The binder covered a patch of Chlamydia CutA, a divalent-cation tolerance protein, centered on a helix that mixes hydrophobic and acidic side chains. A proline-rich loop near the target's C-terminus bordered the patch, as did strands and a loop bearing aromatic residues and more glutamates.

Target sequence: MTAVLILTSFPSEESARSLARHLITERLASCVHVFPKGTSTYLWEGKLCESEEHHIQIKSIDIRFSEICLAIQEFSGYEVPEVLLFPIENGDPRYLNWLTILSYPEKPPLSD

Starting binder, an 80-residue minibinder: GPPRRRRLSRKAKSYIALTVIVDGRVYAAIFPVMSDSEAAVREVGRRILRAKKEFVEQWRRANGGREPEEVEVYVPRRRR

The two are predicted to dock like this:
């Protein structure tokens, strides 16, 4: 199991904060940073779009990824939310241990 | 992006999330569960097994036909 950084963007601070609280209280993530609003520029349906969004950084572990995807889908309000996973190659071992412990399920999951 | 063409449609009763890790490469899928019946839950189970096999095959193709040494499957308890 590996520590991961998951990036997403939300249209409102309220929904971003709601996601953050949910992820922490459900032990799906160890830390969630909600950034101040910024401007995203992208093409959507052939049109140039600019919108204000809140960048969100989620620190967790790889086995939680699908659950975090589901939570983002439920809280985002976007039809196609941005969800990117970055494996954390290395870090301070004490920090990585803390991150892992707080993101690990309290009960063992079912596995093959 | 695709238009939100969803008219009134059947809402999922719950979702099942699947994470598969093939030699460190992370794959995920989310499956709606449309009813609480045993048949509906068993059908999602069959979809999970199919997705796992497809993720492993995708990994094989990306890795020159090698067999993976470790495959980890994580299916958490169902969430509302």

Every structure and binding effect described here was computed, and none was measured.

At the start, the binder laid its strands across the target helix. Binder Y15, A17, T19, I21, V26, A28 and I30 together covered target residues between D62 and L70. Binder Y74 reached target I63 and the proline-rich loop, and binder P2 rested on target W44. Each variant was built on the best design up to that point, called the template, and compared with it. Changes always refer to binder residues.

Grafting A17->L onto the template loosened its predicted grip on the target. In the first strand, alanine had touched target S66 and E67, and leucine added L70. However, binder T19 lost its packing and backbone-directed hydrogen bond to target I63, and binder Y74 left target P105. The long, branched side chain may have nudged its neighbors out of place.

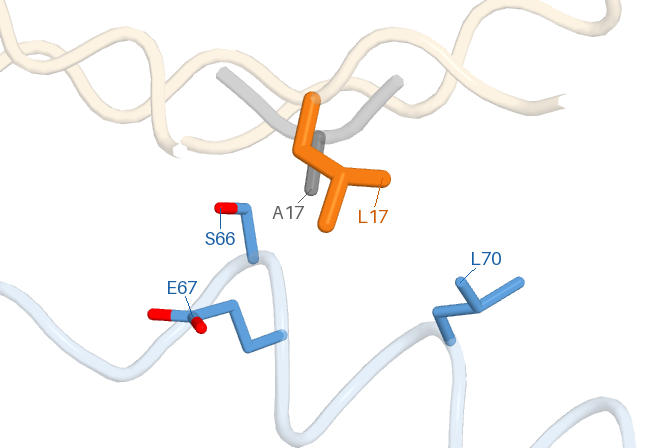
A17->L beside target S66, E67 and L70, with the old side chain gray, the new one orange and the target's residues blue. Throughout, dashed lines are the polar contacts of just the one model drawn; some don't hold up in repeat predictions, and the text doesn't count them.

As a variant of the template, Y15->H + I21->E + Y74->S was predicted to bind far more weakly. Binder Y15 had rested on target L70, I21 on D62 and I63, and Y74 on I63, E67 and the proline-rich loop. No reliable bound arrangement emerged afterward. Losing hydrophobic surface and placing a glutamate beside target D62 were plausible causes, but their effects could not be separated.

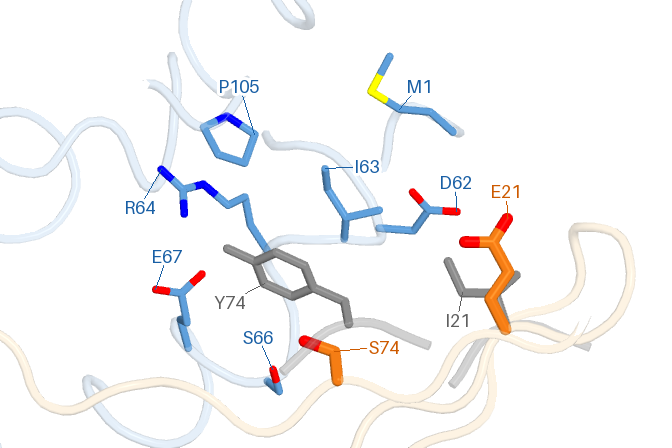
Y74->S and I21->E with target residues including D62, I63, R64, E67 and P105.

Within the binder, the A17->P change increased predicted affinity, and this variant became the template. Like leucine, proline reached target L70 while keeping S66 and E67. Binder T19 again lost its hydrogen bond to target I63, and binder R79 lost a salt bridge to target E67, but T19's packing survived. The compact ring probably filled the space with less disturbance than leucine.

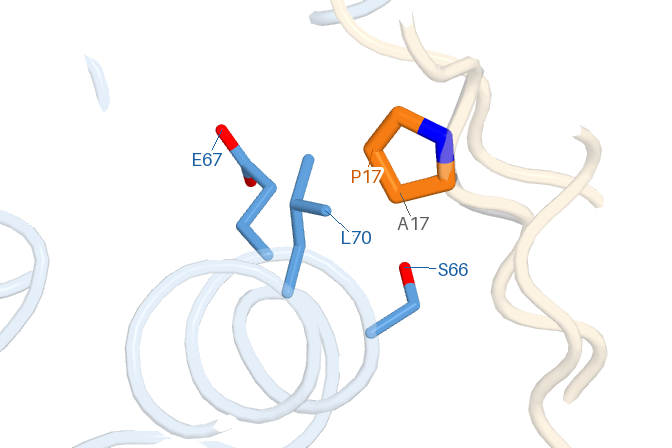
A17->P beside target S66, E67 and L70.

Introducing R79->M greatly loosened the modelled grip. This arginine, in the binder's C-terminal tail, had formed a salt bridge with target E26, whereas methionine made no lasting contact. Methionine is long but uncharged, so the result suggested that positive charge helped hold the tail against this acidic area.

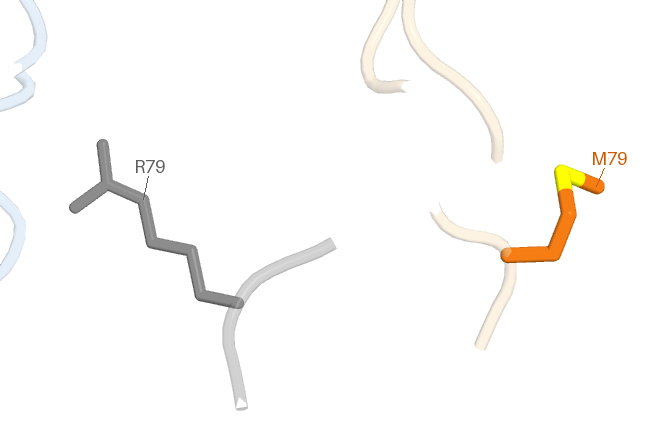
R79->M, with the old binder laid onto the new pose and no target residue close enough to draw.

The T19->Y variant was a much weaker binder in the prediction. Threonine, in the first strand, had packed against target I63 and hydrogen-bonded to S66 through both backbone and side chain. With tyrosine, the binder could not be placed with confidence. Although tyrosine also has a hydroxyl, it sits beyond a large ring that probably could not fit so close to the helix.

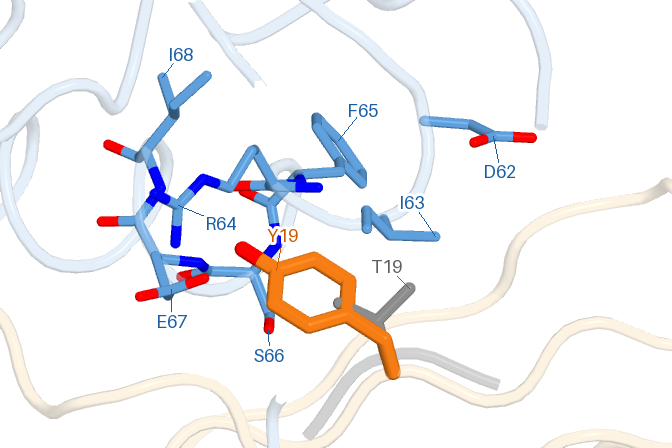
T19->Y laid onto the earlier design's pose, beside target D62 through I68.

The Y74->W change left predicted affinity about the same, so the template stayed. Tyrosine, in the third strand, had been touching target I63 and P109. Tryptophan kept both, added P105 and P108, and hydrogen-bonded to E67, while binder T19 regained its bond to the backbone of target I63. The larger ring fitted, but its extra contacts brought no clear benefit.

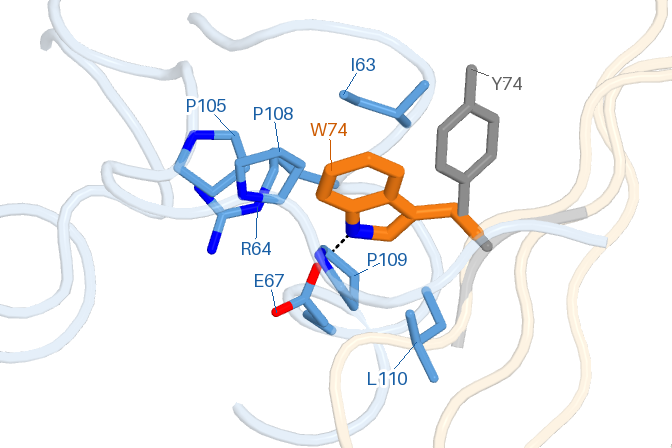
Y74->W with target residues including I63, E67, P105, P108 and P109.

Grafting R4->Y + R5->E + R80->K onto the template sharply loosened its predicted grip. In the N-terminal loop, R4 had formed a salt bridge with target E53 and touched Y78, whereas tyrosine lay on W44 and V80. Binder R5's backbone hydrogen bond with target E79 gave way to a glancing contact, and position 80 had no steady partner either way. Losing positive charge near the target's glutamates may have hurt, though no single change could be blamed.

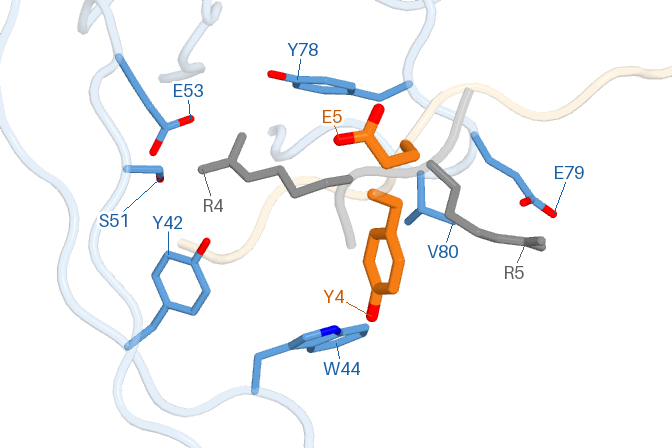
R4->Y and R5->E with target residues including W44, E53, Y78, E79 and V80.

As a variant of the template, P76->W was a stronger predicted binder and was carried forward. Proline, in the third strand, had touched only target E67. Tryptophan packed against I63, R64, E67, P105 and P109 and hydrogen-bonded to the backbone of I63. Its broad ring apparently bridged the target's helix and proline-rich loop, with the ring NH available as a donor. Binder T19 also recovered its bond to target I63, and binder R78 gained a salt bridge with target E74.

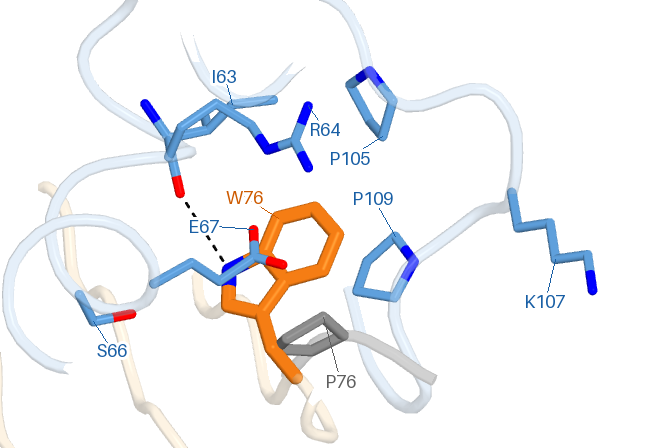
P76->W with target residues including I63, R64, E67, P105 and P109.

Within the binder, Y15->F made little difference to computed affinity and was not kept. Phenylalanine rested on target L70 as tyrosine had, suggesting that the hydroxyl was dispensable. The salt bridge between binder R78 and target E74 disappeared without evident cost.

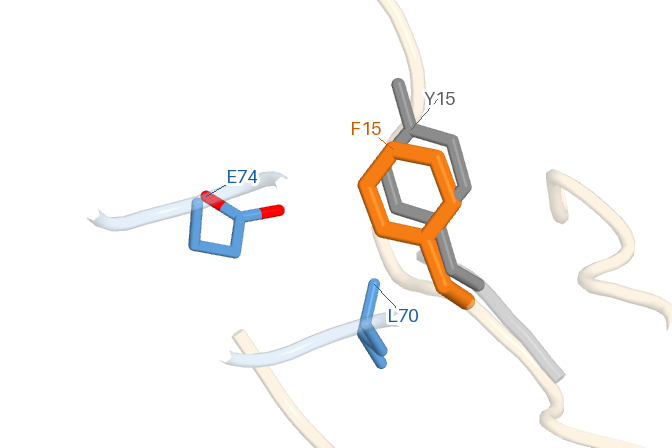
Y15->F beside target L70 and E74.

Placing Y74->F on the template left the modelled grip essentially unchanged. With W76 now nearby, tyrosine had been touching only target I63, and phenylalanine touched both I63 and P109. Binder R79 picked up target L70, while R78 again lost its salt bridge. Position 74 seemed tolerant of different aromatic rings, and tyrosine stayed.

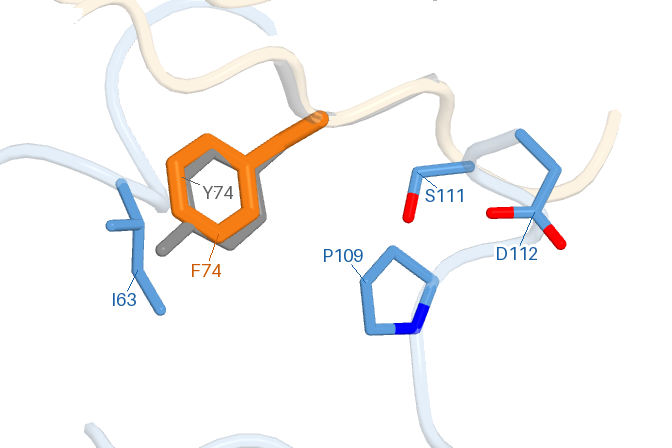
Y74->F with target I63, P109, S111 and D112.

The variant R4->E + R6->W + L18->M was expected to bind far more weakly. Position 4 moved from target W44 to E79, bringing like charges together. Tryptophan at 6 only grazed target Q73, E79 and V80, where arginine had grazed E79. Position 18 lost its backbone hydrogen bond to target S66, and binder T19 and I21 lost hold of target I63. The disturbance thus reached the central strand, although its source was unclear.

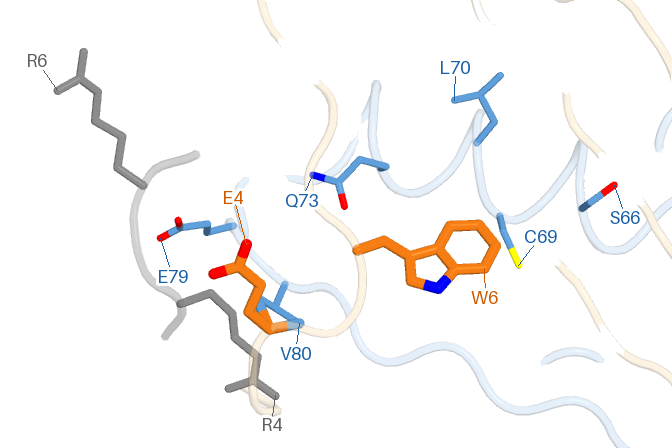
R4->E and R6->W, with the old binder laid onto the new pose, near target residues including Q73, E79 and V80.

The R78->V change greatly decreased predicted affinity. Valine kept this tail position's contact with target L70 but could not replace the salt bridge to E74. The binder also shifted on the target, and its P3 left target W44. Since that salt bridge had vanished harmlessly in other variants, its loss alone was a poor explanation. Arginine's length or overall charge may have helped position the binder.

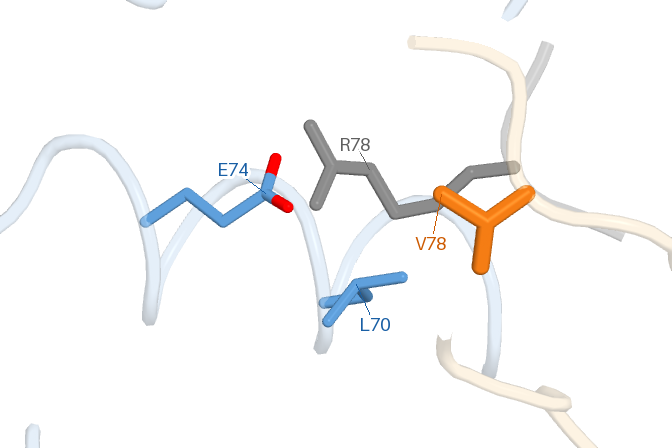
R78->V beside target L70 and E74.

Grafting R4->K onto the template left its predicted grip about the same, and arginine stayed. Both residues lay against target W44, consistent with lysine offering a similar long, positively charged side chain to the aromatic ring.

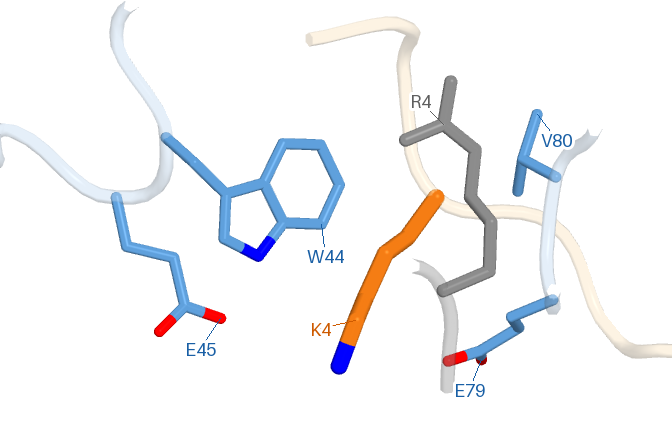
R4->K, with the old binder laid onto the new pose, near target W44, E45, E79 and V80.

As a variant of the template, R7->T was a comparable binder in the prediction and was not adopted. Arginine had packed against target E79 and formed a salt bridge with it, while threonine only brushed it. Binder R78 lost target E74, and R79 gained target L70. Ion pairs on exposed loops compete with water, which may explain why this one seemed expendable.

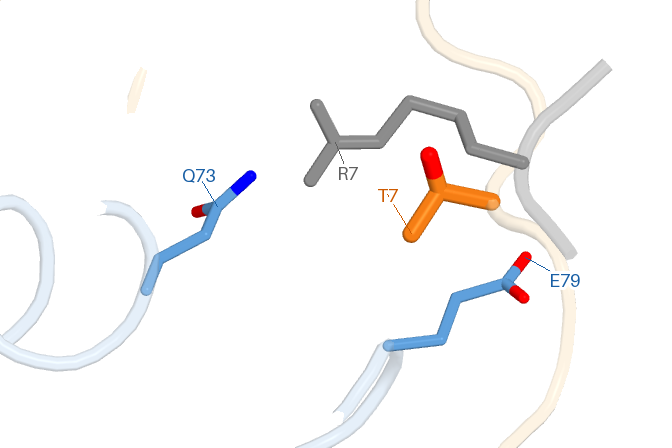
R7->T beside target Q73 and E79.

Within the binder, R4->E did not appreciably alter computed affinity, and the template stood. Arginine's packing on target W44 gave way to faint contacts with W44 and E79. Position 4 therefore tolerated even a charge reversal. The large loss with R4->E + R6->W + L18->M presumably depended on the other changes or on the combination.

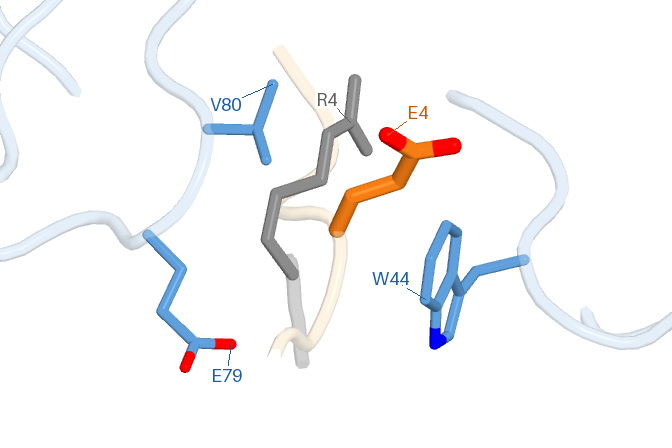
R4->E beside target W44, E79 and V80.

Adding G1->S + S14->A + L18->M improved the predicted grip, and all three entered the template. Serine kept the N-terminal backbone hydrogen bond to target E53, added a side-chain bond to it, and touched E82. Position 14 had no steady contact before or after, and methionine preserved leucine's backbone bond to target S66. Binder W76 gained a hydrogen bond to target E67, and R79 gained target L70, while R78 lost its salt bridge. The serine hydroxyl suited its acidic neighbors, but credit belonged to the set. With L18->M tolerated here, R6->W became the likelier suspect in the earlier loss, though it was never tried alone.

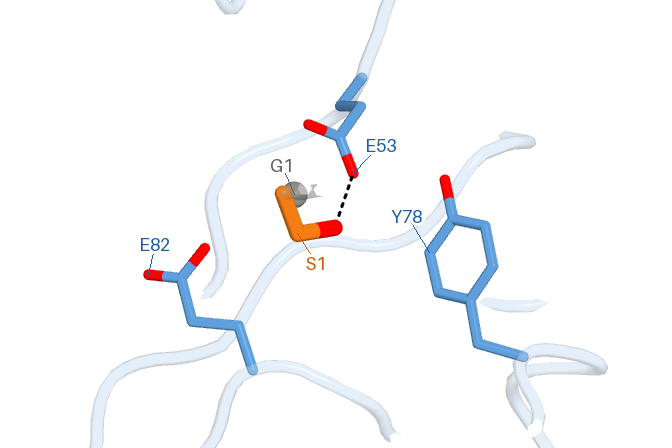
G1->S beside target E53, Y78 and E82.

The variant R7->P + V22->I + A62->E was predicted to bind about as well as the template and was set aside. Proline gave up arginine's by now marginal contact with target E79. Binder positions 22, in a strand, and 62, in a helix, had no steady target contact in either form. Binder R77 lost a hydrogen bond to the backbone of target P108 at no apparent cost.

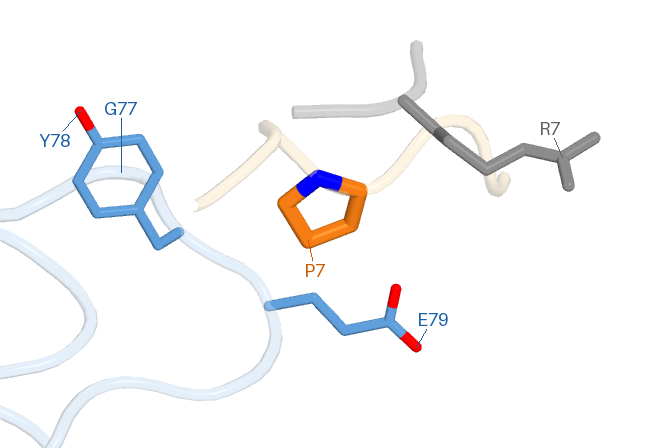
R7->P beside target G77, Y78 and E79.

The Y15->R change sharply decreased predicted affinity. Tyrosine had covered target L70, and with arginine no dependable bound structure was obtained. Because phenylalanine had been tolerated, the likeliest reading was that this leucine favored a flat, hydrophobic partner over a flexible, charged one.

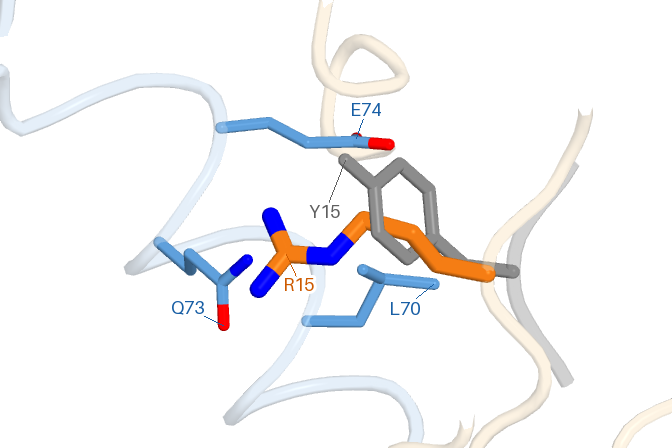
Y15->R laid onto the earlier design's pose, beside target L70, Q73 and E74.

Grafting R7->P + Y15->R + R77->Y onto the template greatly loosened its modelled grip. Position 7 lost its faint contact with target E79, while R15 still touched target L70. Binder R77 had packed against target K107 and L110 and hydrogen-bonded to the backbone of P108, but tyrosine found no steady partner. Binder W76 also lost its bond to target E67, and R79 left target L70. Since Y15->R alone had caused a large predicted loss, the effect of R77->Y remained unknown.

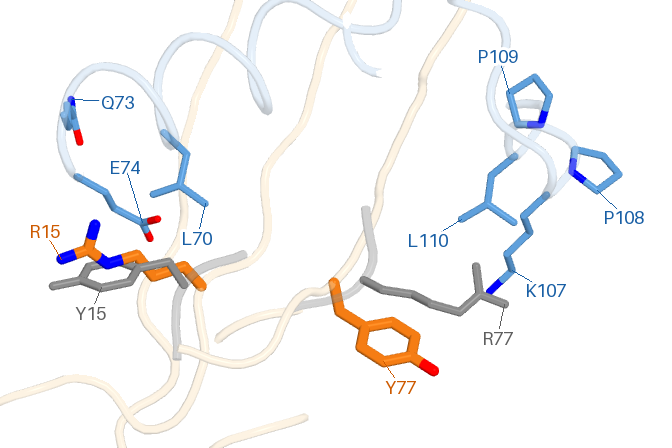
R77->Y and Y15->R with target residues including L70, E74, K107, P108 and L110.

The best design overall carried G1->S + S14->A + A17->P + L18->M + P76->W. It was predicted to bind far better than the starting design, with a confidently modelled interface.

Final binder: SPPRRRRLSRKAKAYIPMTVIVDGRVYAAIFPVMSDSEAAVREVGRRILRAKKEFVEQWRRANGGREPEEVEVYVWRRRR

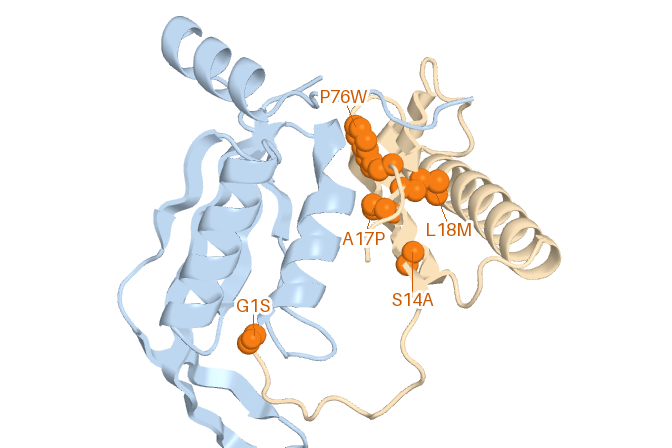
The whole final complex, with the target pale blue, the binder pale orange and the side chains that differ from the start as orange spheres.

The predictions favored a close fit along the target helix from D62 to L70. That meant an aromatic ring at binder position 15 over target L70, a compact proline at 17, and a small threonine at 19 hydrogen-bonding to target I63 and S66. Binder I21, V26, A28 and I30 completed the hydrophobic cover, though none was varied alone. Extra bulk was rewarded at 76, where tryptophan joined the helix to the proline-rich loop, while tyrosine, phenylalanine and tryptophan each served at 74.

At the edges, the predictions favored keeping arginine at binder positions 78 and 79, even though their salt bridges came and went. Serine at 1, against target E53, was part of a favorable set, and positions 4 and 7 were forgiving. The changes to avoid were leucine at 17, a large ring at 19, arginine at 15, and hydrophobic replacements for the arginines at 78 and 79. Throughout, added contacts were most promising when they left the central strand seated on target I63 and S66.